# Side-chain substitutions in a nanobody against a Paenibacillus DNA-binding protein

The site on this Paenibacillus DNA-binding protein poses a problem of mixed chemistry. Its helices and loops set acidic and basic side chains among hydrophobic ones, so a nanobody must cover nonpolar surface without burying charges that have no partner. All structures and binding outcomes here are computational estimates, and none has been measured.

Target sequence: MLSRNELPNNLTAKNIHDFTNIKLRTVYDLMNKSPERGGIPDVFKIGKPLYAPRESFLRWWDEQQEVGRLHKTS

Starting nanobody: QVQLVESGGGLVQAGASLRLSCAASGSGASDLIGVIGWYRQAPGKQRELVAAIITLYDETNYADSVKGRFTISRDRAKNMVYLQMNSLKPEDTAVYYCNFKARRRGELYESWGQGTQVTVSS

Computed backbone of the complex, before any changes:
Amino acid sequence: MLSRNELPNNLTAKNIHDFTNIKLRTVYDLMNKSPERGGIPDVFKIGKPLYAPRESFLRWWDEQQEVGRLHKTS
Amino acid sequence: QVQLVESGGGLVQAGASLRLSCAASGSGASDLIGVIGWYRQAPGKQRELVAAIITLYDETNYADSVKGRFTISRDRAKNMVYLQMNSLKPEDTAVYYCNFKARRRGELYESWGQGTQVTVSS
């Protein structure tokens, strides 16, 4: 599994899939969804592929892990 | 804002099964990215987690007291979450609540249903 520092500065859907193990279809949906609805923020497009800046993706990813821990309190 | 409504509670004999349903609606309901959980509260006790599902992976977790008897599942297309409760015991008697938690843009979003009563007689 790649470390956070080994990620490219701008991540494709495949990069996110490989790092998180989230199904590729779901990653694509997350990249097309607004941040207010839980999507990955700051996604941009140059040509055909979508990209997420590493820092924006990592903040989003940390939030998902934090919420995953909330059900374990008590 | 996600709204949750539970159904499927009732009075049953020990050893019986019930299936609880939680319907999600409202703005953001088709995008339940976060943690969906079933909690229960018996009279005089604190509300406790029964089962949870982390929706990015469909990863499930269960309280030890219900492992092997209860199963959480979801139907993403219908925005439904289920709790299949088998081999029910009198100690499972409680109000069962559906819960959704998400963290978005640094803010915690949380929704609770109104609850559904499950009563298991001996």

Residues are numbered sequentially along each chain, without an antibody numbering scheme. Every substitution is in the binder. Each candidate is built on and compared with the reference, the best design so far, which is initially the starting nanobody.

Candidate 1. L56A lowers predicted affinity. In the reference, CDR2 residue Leu56 rests against target Ile22, Leu30 and Gln64. Alanine probably leaves this largely hydrophobic patch underfilled, but the new complex is too uncertain for its contacts to be read. Leucine stays.

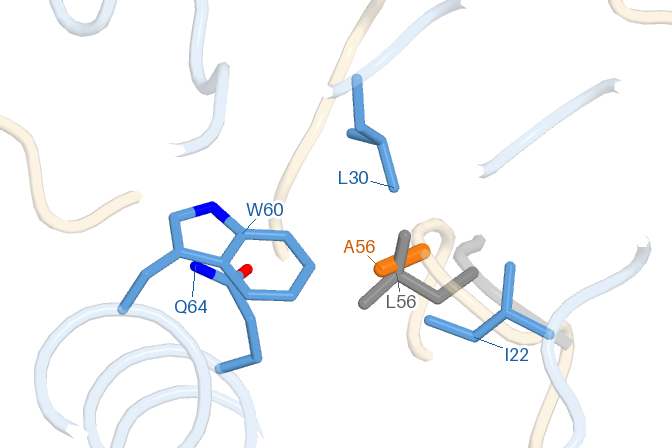
L56A beside target Ile22, Leu30, Trp60 and Gln64, with the old side chain gray, the new one orange and target residues blue. Dashes in these pictures mark polar contacts in a single prediction; the text goes by what most predictions agree on, which may be fewer bonds.

Candidate 2. With R103I, computed binding goes up. In CDR3, Arg103 lies against target Glu63 and Glu66, forming a salt bridge with the latter. Isoleucine gives up the bridge, still touches both glutamates and adds target Val67. Nonpolar contact with this helix seems worth more here than an ion pair, which must compete with water. This becomes the reference.

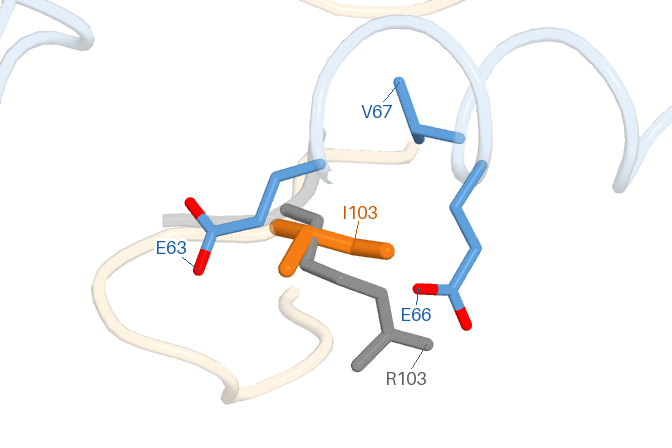
R103I with target Glu63, Glu66 and Val67.

Candidate 3. L56I+Y57H is predicted to be harmless, with no clear gain. Ile56 keeps leucine's contacts with target Ile22 and Gln64. Like the tyrosine it replaces, His57 hydrogen-bonds to the backbone of target Thr20 and touches Ile22 and Trp61. Both CDR2 replacements appear to do the old jobs, and neither is carried forward.

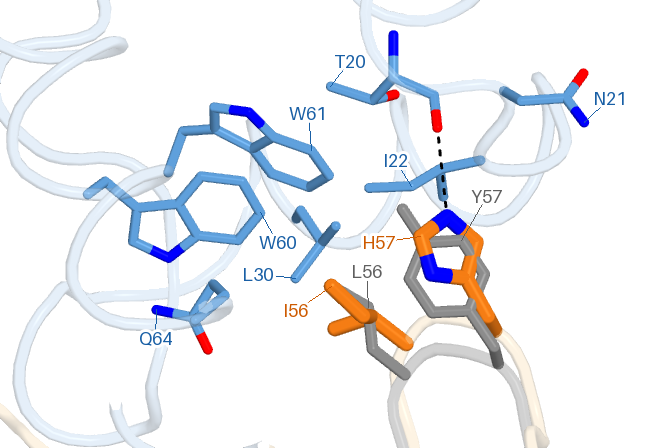
L56I+Y57H near target Thr20, Ile22, Trp61 and Gln64.

Candidate 4. Predicted affinity is lower with D31Y. Asp31 in CDR1 forms a salt bridge with target Lys33, whereas tyrosine finds no stable partner. Binder Arg104 also loses its hydrogen bond to the backbone of target Glu36. The likely cost is surrendering interactions without replacing them, and the reference stands.

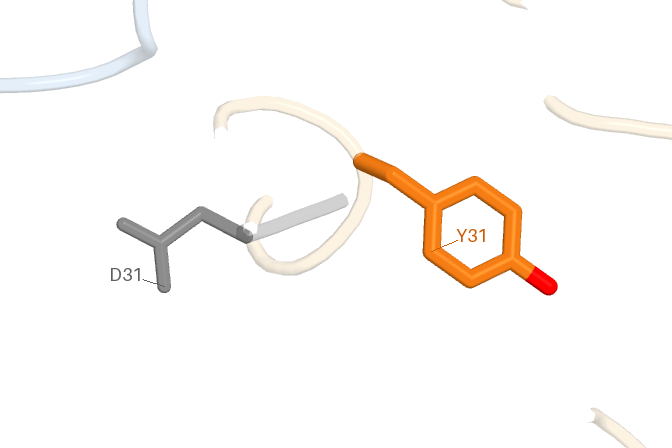
D31Y, with the old binder overlaid on the new pose and no target residue near enough to draw.

Candidate 5. I33V+G34Q sends computed binding sharply down. In the reference CDR1, Ile33 contacts target Lys33 and Gly38, while Gly34 only grazes target Val67. Glutamine may crowd a spot that suits glycine, but the new pose is unreliable and the two effects cannot be separated. The pair is dropped.

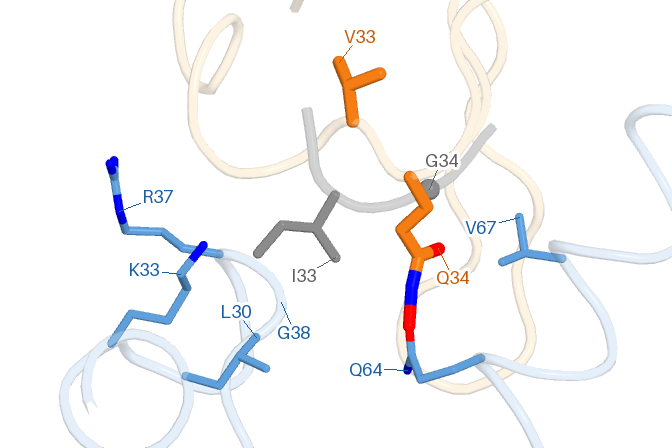
I33V+G34Q near target Leu30, Lys33, Gly38 and Val67.

Candidate 6. D31S+I103L is predicted to be harmful. Ser31 exchanges the salt bridge to target Lys33 for a hydrogen bond to the Arg37 backbone, while Leu103 keeps isoleucine's partners. Binder Tyr57 also loses its hold on target Thr20 and Ile22. These losses may explain the decline, though neither substitution can be singled out. Neither is kept.

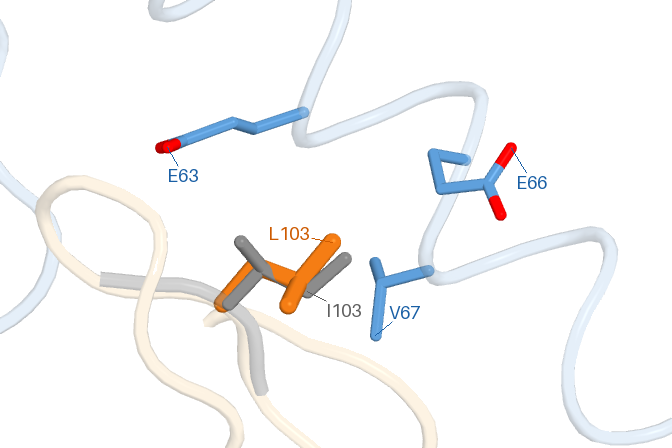
I103L with target Glu63, Glu66 and Val67.

Candidate 7. Predicted affinity is much lower for G28Y+R104G. In CDR1, Tyr28 gains contact with target Glu36 and Arg37, including a hydrogen bond to the Glu36 backbone. In CDR3, removing Arg104 forfeits its own bond to that backbone and its packing along Glu36, Arg37 and Gly38. Tyrosine apparently cannot make up for arginine's grip on this loop, so the reference is unchanged.

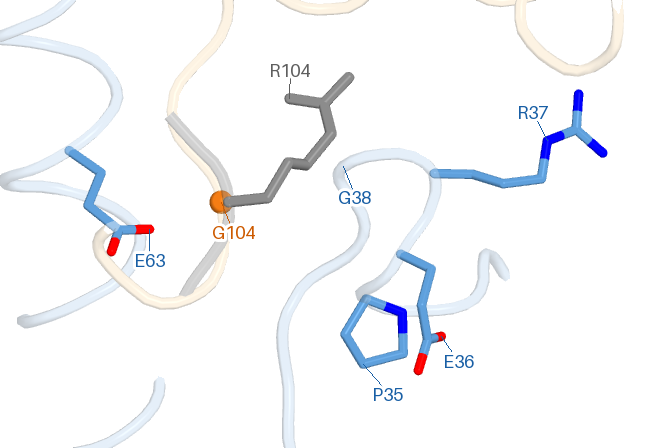
R104G with target Pro35, Glu36, Arg37, Gly38 and Glu63.

Candidate 8. I33R+L56I is predicted to be very harmful. Arg33 forms a salt bridge with target Asp29 but brings its positive charge close to target Lys33. Ile56 preserves leucine's contacts and was tolerated in candidate 3, so suspicion falls on the arginine, whose repulsion and bulk may outweigh its new bridge. The candidate is discarded.

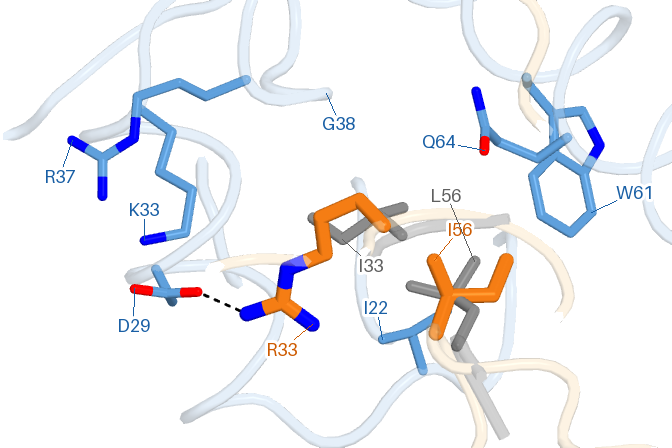
I33R+L56I near target Ile22, Asp29, Lys33, Gly38 and Gln64.

Candidate 9. Computed binding goes down with G28Y+I103T. Tyr28 leans on target Arg37, which glycine hardly reached. Thr103 hydrogen-bonds to target Gln64 but loses Glu66, and CDR2 slips away from target Gly68 and Trp61. A smaller, more polar residue at 103 may cover the helix less well, although the tyrosine could also contribute. Neither is retained.

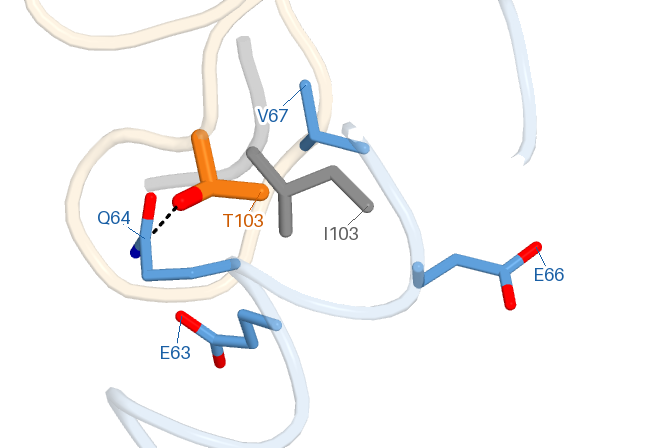
I103T with target Glu63, Gln64, Glu66 and Val67.

Candidate 10. For I33F+G106L, predicted affinity is far lower. Phe33 gains target Leu30 and loses Gly38, while Leu106 in CDR3 keeps glycine's backbone hydrogen bond to target Glu63. Binder Asp31 now sits near the like-charged target Asp29, and binder Arg105 leaves target Pro35. Added bulk at either position may be displacing the loops. The reference holds.

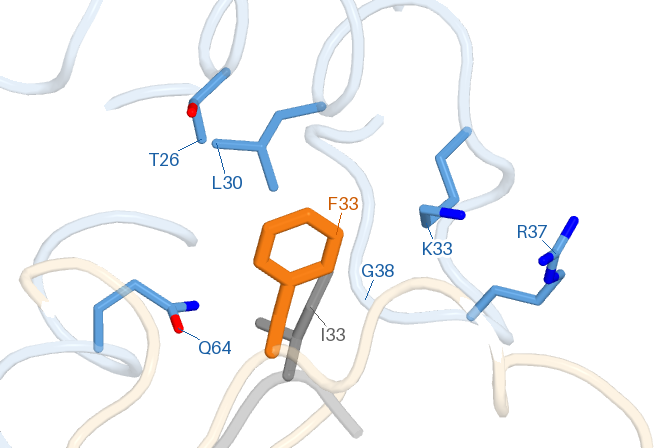
I33F near target Leu30, Lys33 and Gly38.

Candidate 11. G28E+I103V lowers computed binding. Glu28 merely brushes target Glu36 and forms no salt bridge with Arg37. Val103 has the same partners as isoleucine, though binder Ile54 loses target Gly68. These modest differences do not clearly explain the result, and both substitutions are set aside.

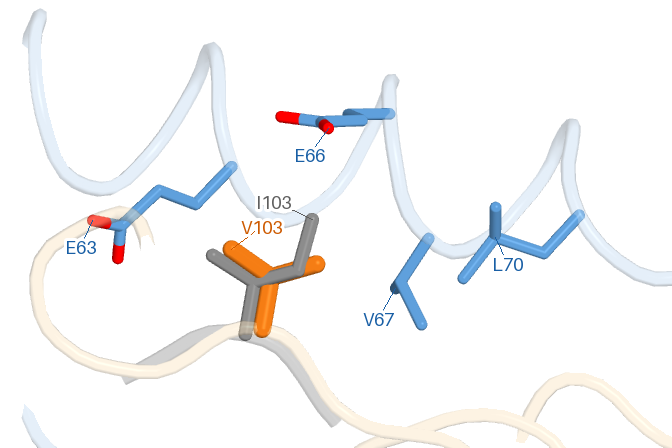
I103V with target Glu63, Glu66, Val67 and Leu70.

Candidate 12. The pair I54V+L56P is predicted to be harmful. In CDR2, the shorter Val54 keeps target Gly68 but loses His71. Pro56 trades target Gln64 for Leu30, and binder Tyr57 loses its hydrogen bond to target Thr20. Shorter reach and proline's constrained backbone are both plausible causes. The pair is not adopted.

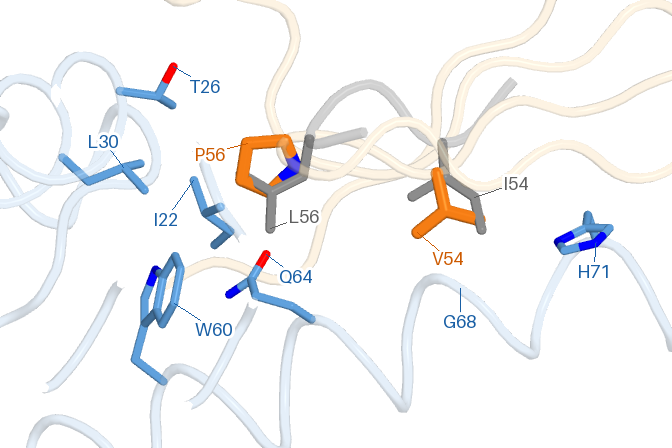
I54V+L56P near target Ile22, Leu30, Gln64, Gly68 and His71.

Candidate 13. Predicted affinity is higher with I33V+I54F. Val33 keeps target Lys33 and Gly38 and adds Leu30. Phe54 extends isoleucine's contact with target Gly68 and His71 to Gln64, plausibly because glycine leaves room for a ring against the helix. Binder Glu59 gains a salt bridge to target Lys72, while binder Arg105 loses one to Glu36. The pair enters the reference together, and its result suggests that G34Q was the main problem in candidate 5.

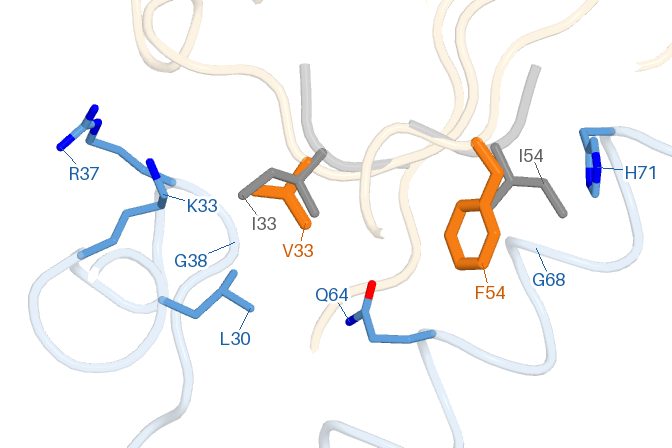
I33V+I54F near target Leu30, Lys33, Gly38, Gln64, Gly68 and His71.

Candidate 14. D31Q+V35Y brings a large drop in computed binding. Gln31 replaces the salt bridge to target Lys33 with a backbone hydrogen bond. Also in CDR1, Tyr35 adds target Gly68 to valine's contacts with Val67 and His71. However, binder Phe54 loses Gly68 and binder Ala52 loses His71, suggesting that tyrosine crowds its neighbors off the helix. The lost charge may matter too, and neither change is kept.

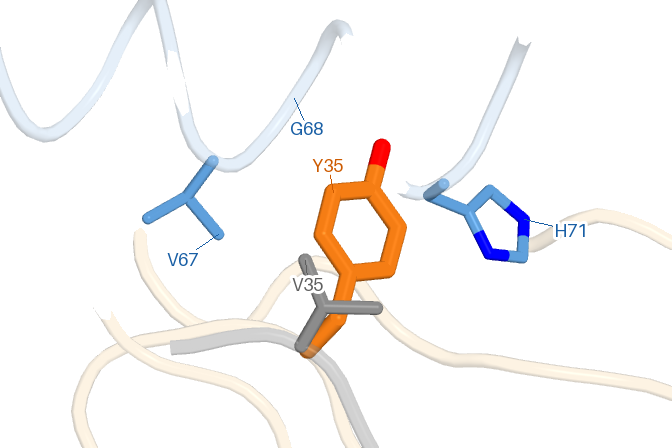
V35Y with target Val67, Gly68 and His71.

Candidate 15. L56I+L108R is predicted to be helpful. Ile56 retains target Ile22, Leu30 and Gln64 but loses Trp60. In CDR3, Leu108 scarcely reached target Leu70, whereas Arg108 forms a salt bridge with target Glu66. Binder Arg76, in the framework, and Arg105 also gain bridges to target Asp29 and Glu36, respectively. Better charge pairing is a likely explanation, and both substitutions join the reference.

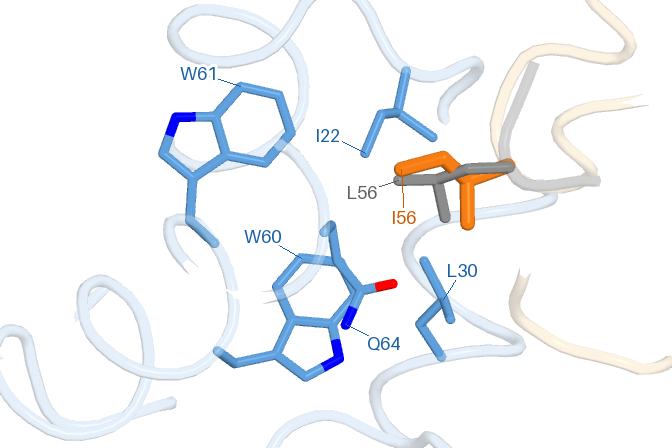
L56I near target Ile22, Leu30, Trp60 and Gln64.

Candidate 16. K101V leaves predicted affinity essentially unchanged. This CDR3 position switches from target Leu70 to Val67 and His71. Binder Asp31 gains a salt bridge to target Arg37, while binder Arg76 loses its bridge to Asp29. The exchanges seem to balance, implying that a positive charge at 101 is dispensable. The reference keeps lysine.

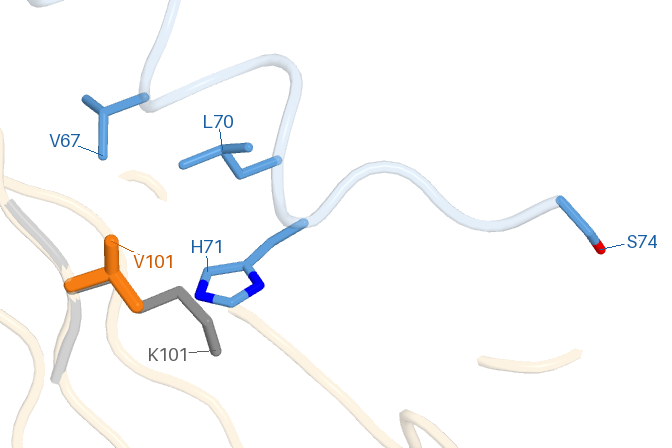
K101V with target Val67, Leu70, His71 and Ser74.

Candidate 17. With S27D+F54Y, computed binding goes down. Asp27 in CDR1 forms a salt bridge with target Arg37, which serine only skimmed. Tyr54 keeps target Gly68 and His71 but replaces packing on Gln64 with a hydrogen bond to its backbone, and binder Glu59 loses His71. The new polar contacts may not repay the cost of shedding water. The reference stays.

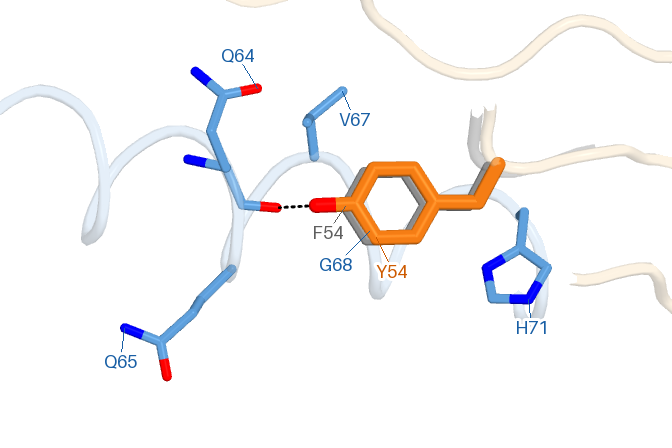
F54Y near target Gln64, Gly68 and His71.

Candidate 18. D31W+K101R raises predicted affinity. In this reference, Asp31 has no salt bridge to target Lys33 and sits near the like-charged Asp29. Trp31 removes that repulsion, keeps the backbone hydrogen bond to Lys33 and spreads across target Thr26, Asp29, Leu30 and Lys33. Arg101 touches target Leu70 as lysine did. The contacts point to tryptophan, which finds a resting place that tyrosine did not in candidate 4, but its effect is not isolated. Both are carried forward.

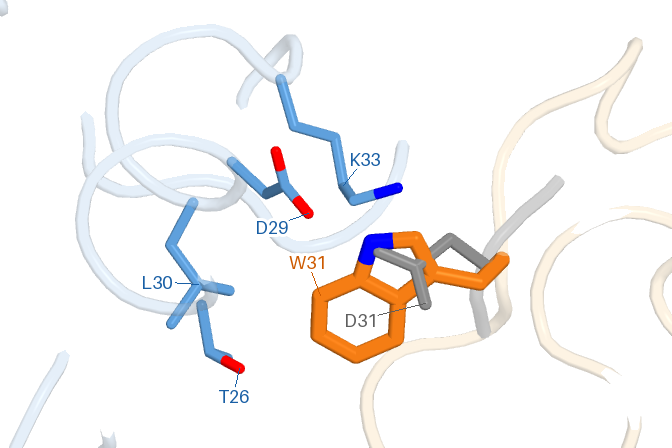
D31W with target Thr26, Asp29, Leu30 and Lys33.

Candidate 19. Predicted affinity is lower for S27D+F54K. Asp27 again pairs with target Arg37. Lys54 keeps Gly68 but loses Gln64 and His71, and it places a positive charge near target Lys72, whose salt bridge to binder Glu59 disappears. Lost packing and repulsion are plausible causes, though S27D, shared with candidate 17, could contribute. The reference is retained.

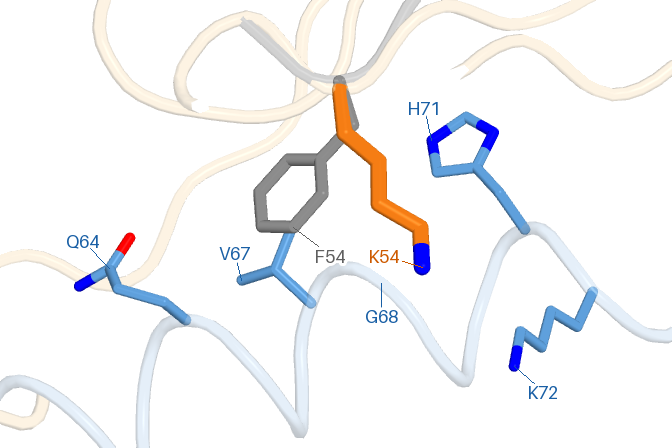
F54K near target Gln64, Gly68, His71 and Lys72.

The best design overall is candidate 18, which carries D31W+I33V+I54F+L56I+K101R+R103I+L108R. Its modelled interface is confident, and its predicted affinity is much higher than that of the starting nanobody.

Final nanobody: QVQLVESGGGLVQAGASLRLSCAASGSGASWLVGVIGWYRQAPGKQRELVAAIFTIYDETNYADSVKGRFTISRDRAKNMVYLQMNSLKPEDTAVYYCNFRAIRRGERYESWGQGTQVTVSS

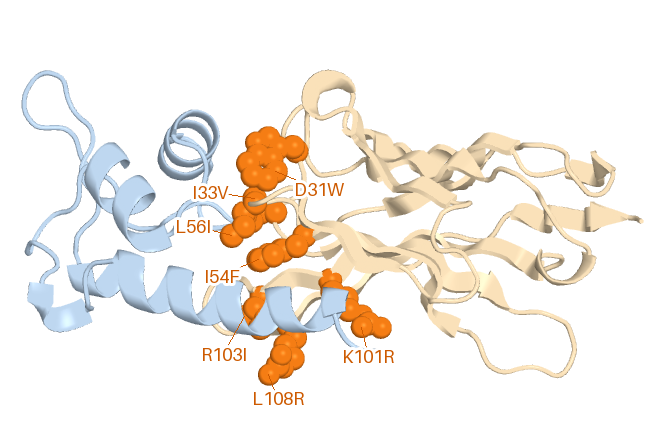
The whole final complex, with the target pale blue, the binder pale orange and side chains that differ from the start shown as orange spheres.

For this target, the predictions favor well-fitted hydrophobic side chains on the helices. Along the target helix from Glu63 to His71, that means isoleucine at binder position 103, phenylalanine at 54 and a compact valine at 35. Around target Ile22 and Leu30, they favor leucine or isoleucine at 56, valine or isoleucine at 33 and tryptophan at 31, with a hydrogen-bonding ring at 57. Position 101 is more permissive.

Charge is favored where it has a partner: binder Arg104 and Arg105 on the target's Glu36 loop, Arg108 at target Glu66, and Glu59 at target Lys72. The predictions argue against truncating binder positions 56 or 104, enlarging Gly34, Val35 or Gly106, and placing positive charge at 33 or 54 beside the target's lysines. Much of this advice rests on paired substitutions and is therefore tentative, but a new salt bridge or hydrogen bond repeatedly fails to raise computed binding when existing packing is lost.